# Reading an antibody interface with a DUF3572 protein

Our target is a small DUF3572 family protein from Sphingomonadales bacteria, and our binder is an antibody Fv.

Target sequence: MDPILALRALTEILSDETMRGRFLDLTGYDPATLRARAGEPDVANAVASFLNGHEPDLLAIARALDVKPEALAR

Starting heavy and light chains: VH: QVQLQQPGSELVRPGASVKLSCKASGYNSDFPNTHWVKQRPGQGLEWIGNILELLAYANYNEKFKRKATLTVDTSSNTAYMELSSLTSEDSAVYFCTVRKFEYWGQGTSVTVSS VL: DVVMTQTPLSLPVSLGDQASISCRSSQSVLSDYGENLLHWYLQKPGQSPKLLIYKASNRASGVPDRFSGSGSGTDFTLKISRVEAEDLGVYFCSQSDYRPITFGGGTKLEIK

The predicted pose of the binder on its target:
Amino acid sequence: MDPILALRALTEILSDETMRGRFLDLTGYDPATLRARAGEPDVANAVASFLNGHEPDLLAIARALDVKPEALAR
Amino acid sequence: QVQLQQPGSELVRPGASVKLSCKASGYNSDFPNTHWVKQRPGQGLEWIGNILELLAYANYNEKFKRKATLTVDTSSNTAYMELSSLTSEDSAVYFCTVRKFEYWGQGTSVTVSS
Amino acid sequence: DVVMTQTPLSLPVSLGDQASISCRSSQSVLSDYGENLLHWYLQKPGQSPKLLIYKASNRASGVPDRFSGSGSGTDFTLKISRVEAEDLGVYFCSQSDYRPITFGGGTKLEIK
């Protein structure tokens, strides 16, 4: 996933209380780690894996970013 | 008891820039997300964009991406919006709001006058 | 952008009347989670907007039960069962399913 696109997606995920909770629970990240490392490839991979794992999340983020879901799933 | 403090008014000249502040108090979250909204007199509301403090990353309404710059200062719990190249069309009240538009500042009235 | 169209633009009432305000979106705001991401606000003169209803039908904290929201997809309604003086002002709808977040043009609730 493009690093800038991943950062945009992460921002939308963390902006929604419910999706944020699922993301943090599934990835094990804490806020301090995300603040320090959000632009790193490891976080981008975690975002992609999170969205690939639940289609409603993928589609919601694609709508919020005005991108095709395929751009987030890869 | 979340409160958002905004300056009441700003008088600025055409072509100048202005930086508006939004200071939060009573808001203890690792995920402050500040939205900015424009309202011209007697008109509706326009979403400018938002900034997530954790990542210091801003999303913009395309209409405002060349007009507004959103920033945050985590040490002072203050979000900022800078408006550039001001024209009379920028004369409006600008609100900040958090928690999915649940809490609003009282707005800053910007008047662009030559 | 998703266009939010409110009707009427002005709604004159007497105190105690029922009021009904319509909001229509240019495309469905029913999310992939089955939630209508449609919200209602009241702005009184000289004040900031105040959230009344979120996700089409949920009253925000402290909002009296004379306010109710209904609808799904593209057609939404805000009802006030008995208008009080404190209810006067401009009502806005908004959608948050798509970016940019967009607002309706407003409906002014005012005394006849």

The site is mostly helical. On the target, L7, L10, T11, L14, L24, P31 and L34 offer a largely nonpolar surface, bordered by charged residues such as E12, E17 and R20. Further along, the stretch from P56 to A64 presents D57 and R63. The heavy chain starts on the first region, and the light chain mainly on the second.

All structures here are computed, and the effect of each substitution is inferred from those predictions rather than measured. Numbering is sequential along each chain, not by an antibody scheme. Each design is built from and compared with the best so far, called the reference, which at first is the starting antibody.

## Heavy A58->S

Does heavy A58->S improve binding over the reference? No, predicted binding is on a par.

This CDR-H2 position makes no steady contact with the target as either alanine or serine, so the added hydroxyl apparently has nothing to engage. The reference stays.

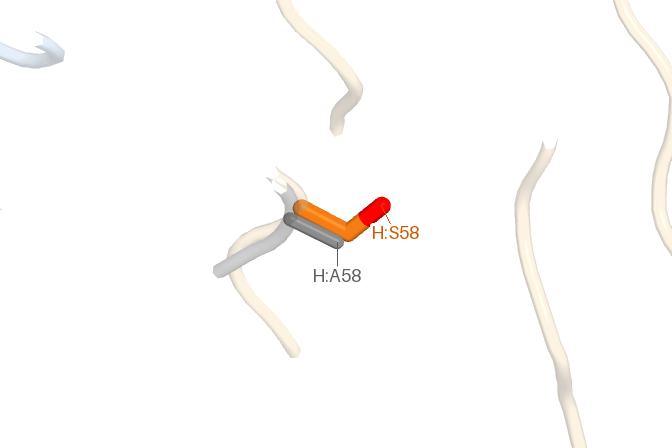
Heavy A58->S, with no target residue near enough to draw; in close-ups, the old side chain is gray, the new one orange and target residues blue. Throughout, dashed lines are the polar contacts of just the one model drawn; a bond that most other predictions lack is treated as absent in the text.

## Heavy L55->F + light R99->V

What would you expect heavy L55->F + light R99->V to do to target engagement? Probably far weaker engagement, and the model cannot place the antibody with confidence.

In the reference, heavy L55 in CDR-H2 lies against target L10, T11 and L14. Light R99 in CDR-L3 forms a salt bridge with target E12 and touches A64. Phenylalanine may fit the leucine's space poorly, and valine cannot form a salt bridge. Either could be responsible, and neither is kept.

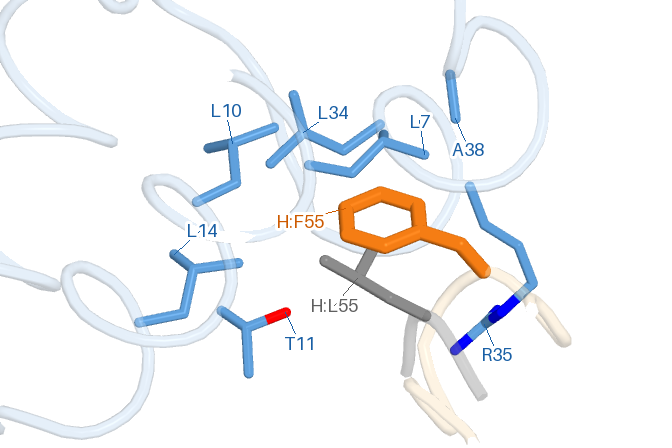
Heavy L55->F among target residues including L10, T11 and L14.

## Heavy F31->Y + light R99->W

Which way does affinity move with heavy F31->Y + light R99->W? Sharply downward in the prediction, again without a reliable pose.

Heavy F31 in CDR-H1 nestles among target L14, R20, L24 and P31, and tyrosine keeps that ring while adding a hydroxyl. Tryptophan at light 99 gives up the charge that pairs with target E12. Losing this arginine is common to both designs with large drops, which makes it a suspect, though it never changes alone. We keep the reference.

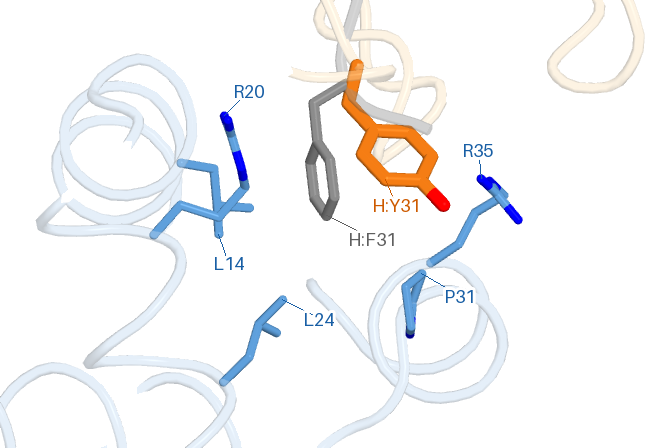
Heavy F31->Y beside target L14, R20, L24 and P31.

## Heavy L55->I

Is heavy L55->I worth synthesizing if we want tighter binding? No, it is predicted to bind worse.

Isoleucine retains leucine's contacts with target L10, T11 and L14 and also reaches L34 and A38, while light R99 gains a backbone hydrogen bond to target A64. But heavy F31 loses target L14 and L24, and heavy L54 loses target R35. Isoleucine branches closer to the backbone, and that shape may unsettle its neighbors' packing. Leucine stays.

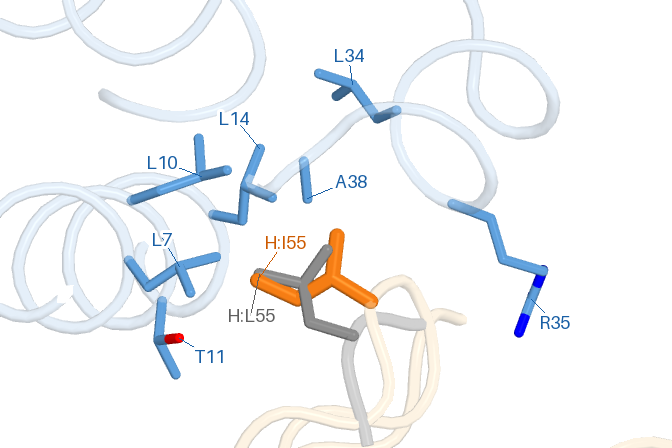
Heavy L55->I with target L10, T11, L14, L34 and A38 nearby.

## Heavy F31->Y + light D97->Y

Does heavy F31->Y + light D97->Y do anything to binding? Yes, it strengthens predicted binding.

Heavy Y31 keeps the phenylalanine's partners. In CDR-L3, light D97 trades its salt bridge with target R63 for a tyrosine that hydrogen bonds to R63 and rests against it and A60. Light Y33 gives up target A60 and gains packing on R22, and heavy L54 reaches target L34.

A ring can cover much of an arginine's side chain, which may help, but we cannot divide the credit. Since heavy Y31 is tolerated here, light R99->W looks the likelier cause of the earlier drop. This design becomes the reference.

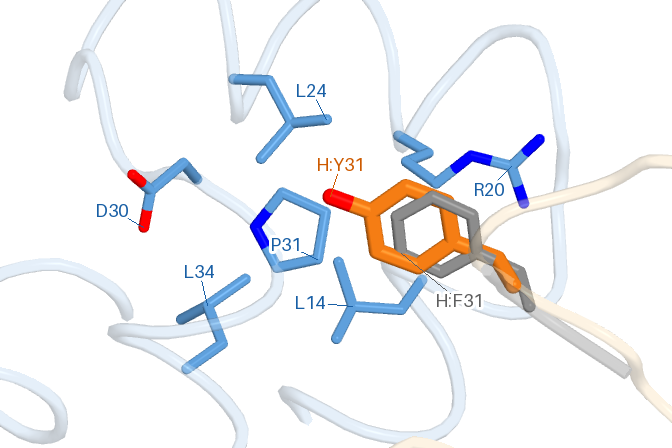
Heavy F31->Y surrounded by target L14, R20, L24, P31 and L34.

## Heavy N59->D + light Y97->E

Is binding any better with heavy N59->D + light Y97->E? No, predicted binding declines.

Heavy N59 in CDR-H2 hydrogen bonds to target E12. Aspartate gains a salt bridge with target R8 but puts a negative charge beside E12. Light E97 forms a salt bridge with target R63 while losing the ring and its contact with A60, and light Y33 lets go of target R22. New charge pairs evidently need not repay what they displace. Neither substitution is carried forward.

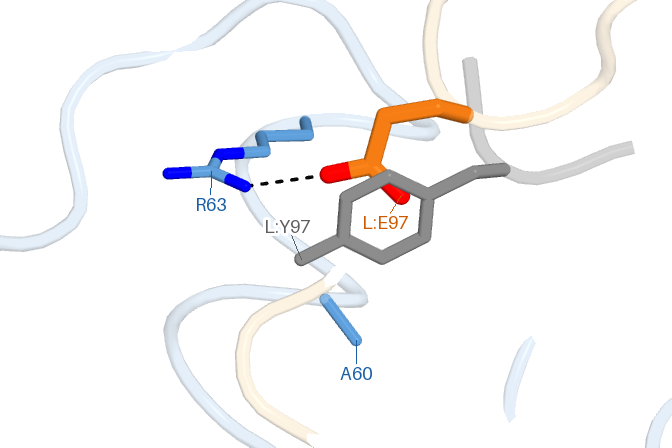
Light Y97->E next to target A60 and R63.

## Heavy Y57->M

What consequence would you predict for heavy Y57->M? Probably stronger engagement.

Tyrosine at this CDR-H2 position lies on target L7, R8 and T11. Methionine keeps L7 and T11 but leaves R8. Meanwhile, heavy L55 gains target A38, and light R99 loses target A64. A slim, flexible side chain may settle against this helix more easily than a ring. With only one substitution, the credit is clear, and heavy M57 enters the reference.

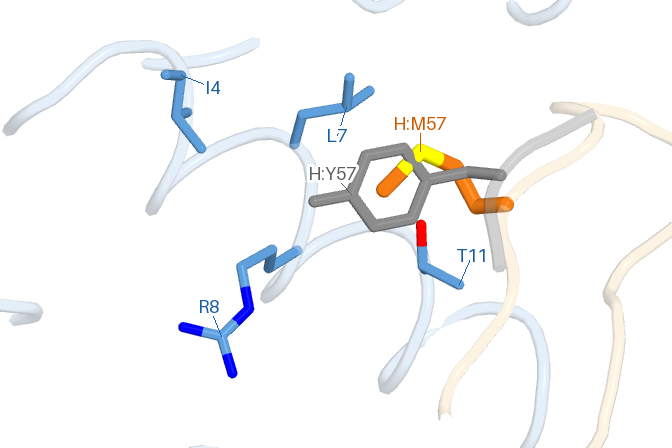
Heavy Y57->M alongside target I4, L7, R8 and T11.

## Light D32->W

In which direction does light D32->W take affinity? Steeply downward, according to the model.

Light D32 in CDR-L1 sits against target P56 and L59 and forms a salt bridge with R63. Tryptophan touches target H54 and P56, abandoning L59 and R63. Light Y33 also loses target P56, and light Y97 loses a hydrogen bond to target R63. The small acid seems to hold this corner together in a way a bulky, neutral ring cannot. Aspartate stays.

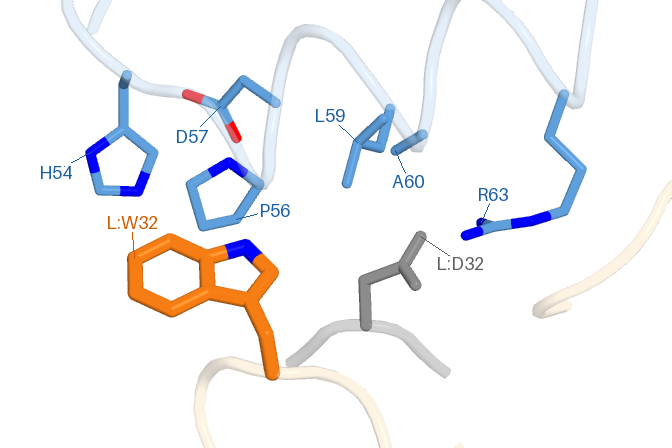
Light D32->W near target H54, P56, L59 and R63.

## Heavy N59->D + light Y97->H

Would heavy N59->D + light Y97->H be worth making for tighter binding? Probably not; predicted binding looks unchanged.

Heavy D59 again replaces the hydrogen bond to target E12 with a like charge nearby, now without reaching R8. Light H97 keeps a ring against target R63 but loses tyrosine's hydrogen bonds to it. The same aspartate fared worse alongside light E97, hinting that a ring suits light 97 better than an acid, although heavy 57 has also changed since then. The reference stands.

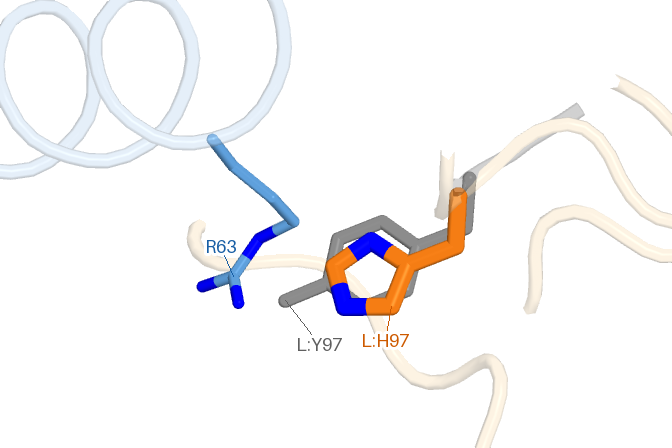
Light Y97->H beside target R63.

## Heavy Y31->F + heavy M57->F

Does heavy Y31->F + heavy M57->F affect binding at all? Yes, it greatly weakens it in the prediction.

Heavy F31 has the same partners as the tyrosine, and heavy F57 adds target R8 to L7 and T11. Heavy L55 loses target A38, but heavy N33 gains a hydrogen bond to target S15 and light R99 regains target A64. These contacts do not explain so large a drop. It fits the idea that heavy 57 prefers methionine to a ring, but the missing hydroxyl at heavy 31 may matter too. Neither is kept.

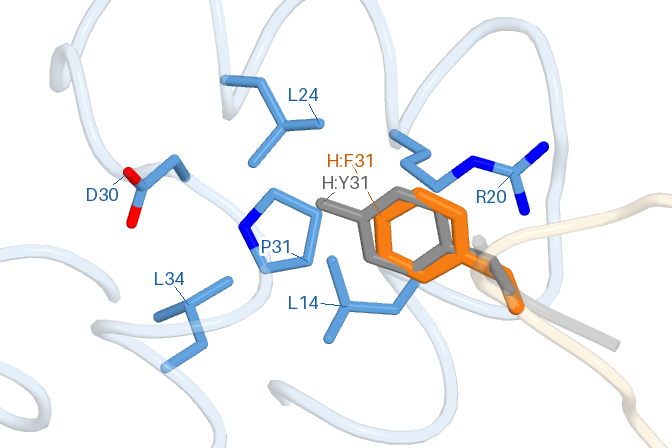
Heavy Y31->F among target L14, R20, L24 and P31.

## Heavy N33->L + light Y97->H

Compared with the reference, does heavy N33->L + light Y97->H bind better? Yes, predicted binding improves.

In the reference, heavy N33 in CDR-H1 only grazes target S15, whereas leucine packs against it. Light H97 again rests on target R63 without tyrosine's hydrogen bonds. In CDR-H3, heavy K100 moves its salt bridge from target D16 to E17.

Better filling of the space by S15 is a plausible explanation. However, histidine has appeared only with other substitutions, so it may contribute as well. Both go into the new reference.

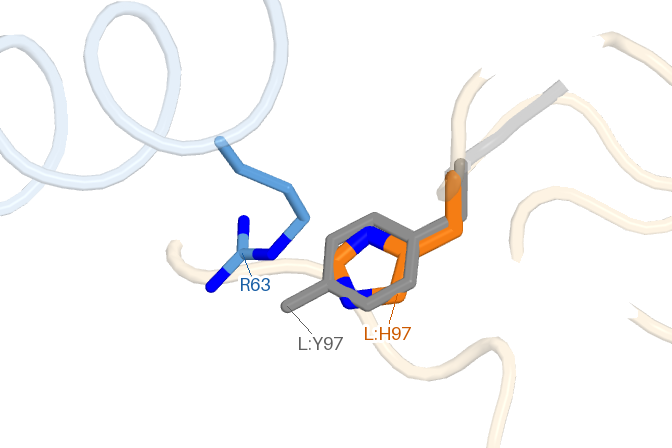
Light Y97->H with target R63.

## Heavy A56->G + light N36->Y

What should heavy A56->G + light N36->Y mean for engagement? Probably no change.

Neither heavy 56 in CDR-H2 nor light 36 in CDR-L1 touches the target steadily, before or after. Light Y33 picks up packing on target D57, to no evident benefit. Belonging to a binding loop does not put a side chain in the interface. The reference is unchanged.

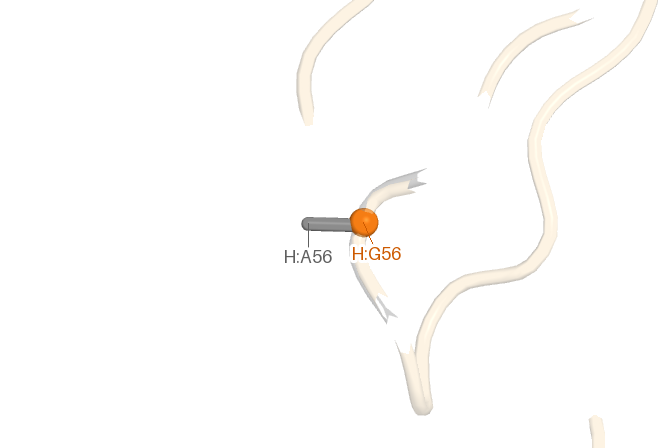
Heavy A56->G, with no target residue close enough to show.

## Heavy L54->D + light D32->W

Where does affinity go with heavy L54->D + light D32->W? Far downward in the model, which finds no convincing arrangement for the complex.

Heavy L54 in CDR-H2 covers target P31, L34 and R35, so aspartate would bring a charge onto a largely nonpolar patch. Light W32 again removes the acid paired with target R63. That substitution was very damaging alone, so we learn little about heavy D54 itself. Both are dropped.

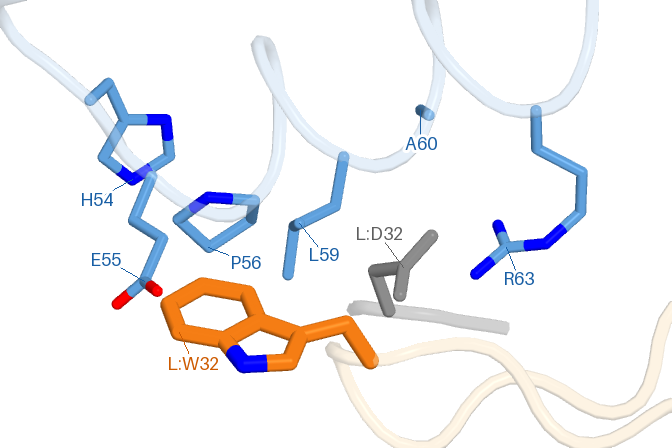
Light D32->W, overlaid on the reference pose, near target H54, P56, L59 and R63.

## Heavy L33->A + light Y33->D

Should we synthesize heavy L33->A + light Y33->D for tighter binding? No, it probably binds much worse.

Heavy A33 still touches target S15, though with a smaller side chain. Light Y33 in CDR-L1 lies on target P56 and hydrogen bonds to D57; aspartate loses both and sets a negative charge near D57. Heavy L55 also loses target L14, and heavy K100 returns from target E17 to D16. Repulsion and lost packing are plausible causes, in unknown proportions. We keep the reference.

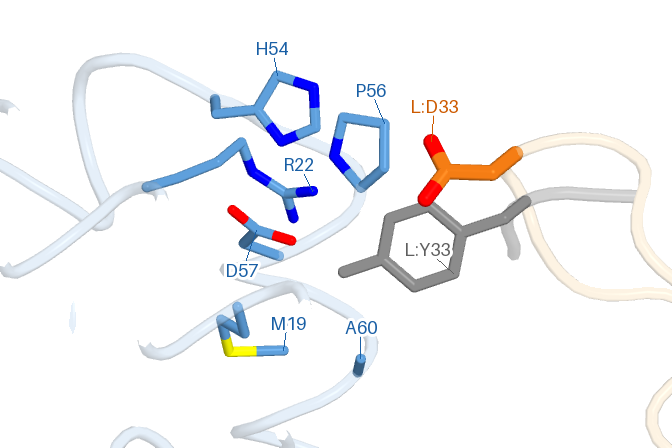
Light Y33->D near target R22, P56, D57 and A60.

## Heavy L55->R

Does heavy L55->R make any difference to binding? Yes, it is predicted to weaken it greatly.

Leucine contacts target L10, L14 and A38. Arginine keeps A38 and reaches L7 but leaves L10 and L14. Heavy L54 loses target P31 and L34, and heavy Y31 loses target L24. New hydrogen bonds from CDR-H1 to target R20 and R35 do not compensate. A long, charged side chain seems ill suited to this nonpolar hollow, so leucine stays.

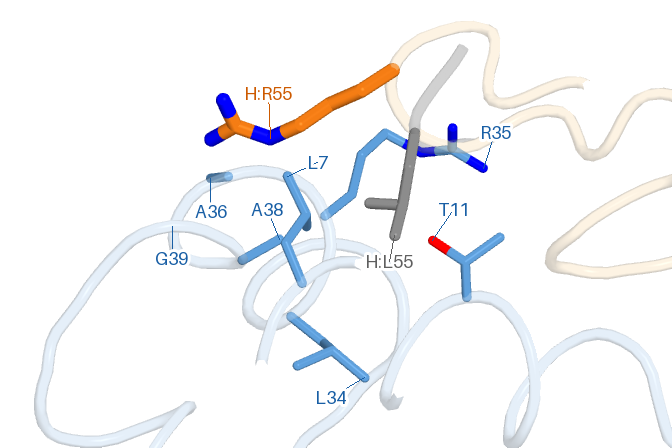
Heavy L55->R with target L7, T11, L34, R35 and A38 around it.

## What this target asks of a binder

The best design overall is the one made with heavy N33->L + light Y97->H. Relative to the start, it carries heavy F31->Y + heavy N33->L + heavy Y57->M + light D97->H. It is predicted to bind far better, with a confidently modelled interface.

Its sequences: VH: QVQLQQPGSELVRPGASVKLSCKASGYNSDYPLTHWVKQRPGQGLEWIGNILELLAMANYNEKFKRKATLTVDTSSNTAYMELSSLTSEDSAVYFCTVRKFEYWGQGTSVTVSS VL: DVVMTQTPLSLPVSLGDQASISCRSSQSVLSDYGENLLHWYLQKPGQSPKLLIYKASNRASGVPDRFSGSGSGTDFTLKISRVEAEDLGVYFCSQSHYRPITFGGGTKLEIK

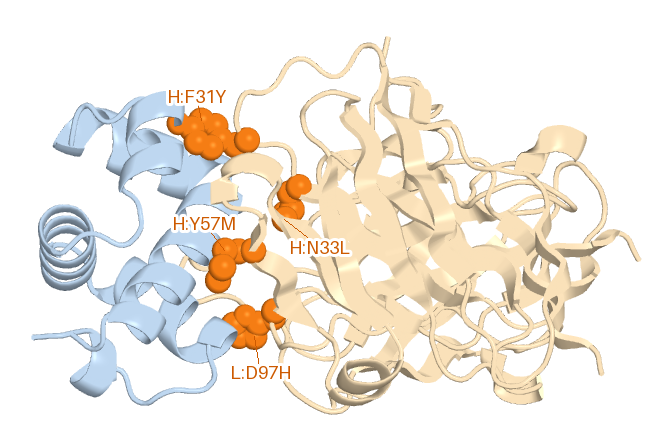
The whole final complex, with the target pale blue, the binder pale orange and side chains that differ from the start as orange spheres.

On the heavy chain, the predictions favor well-fitted, mostly nonpolar side chains: tyrosine at 31 among target L14, R20, L24 and P31, leucines at 52, 54 and 55 across the nonpolar patch, and flexible methionine at 57 on target L7 and T11. Leucine at heavy 33 meets target S15, while heavy N59 and K100 pair with target E12 and E17.

On the light chain, they favor aspartate at 32 and a ring at 97 around target R63, tyrosine at 33 by target P56 and D57, and arginine at 99 facing target E12. Support for heavy 31 and 33 and light 33, 97 and 99 comes only from combined substitutions.

The predictions argue against reshaping or charging heavy L55, returning a ring to heavy 57, putting bulk at light 32 or an acid at light 33, and removing light R99. Above all, they favor substitutions that fit their own space while leaving their neighbors' packing largely intact.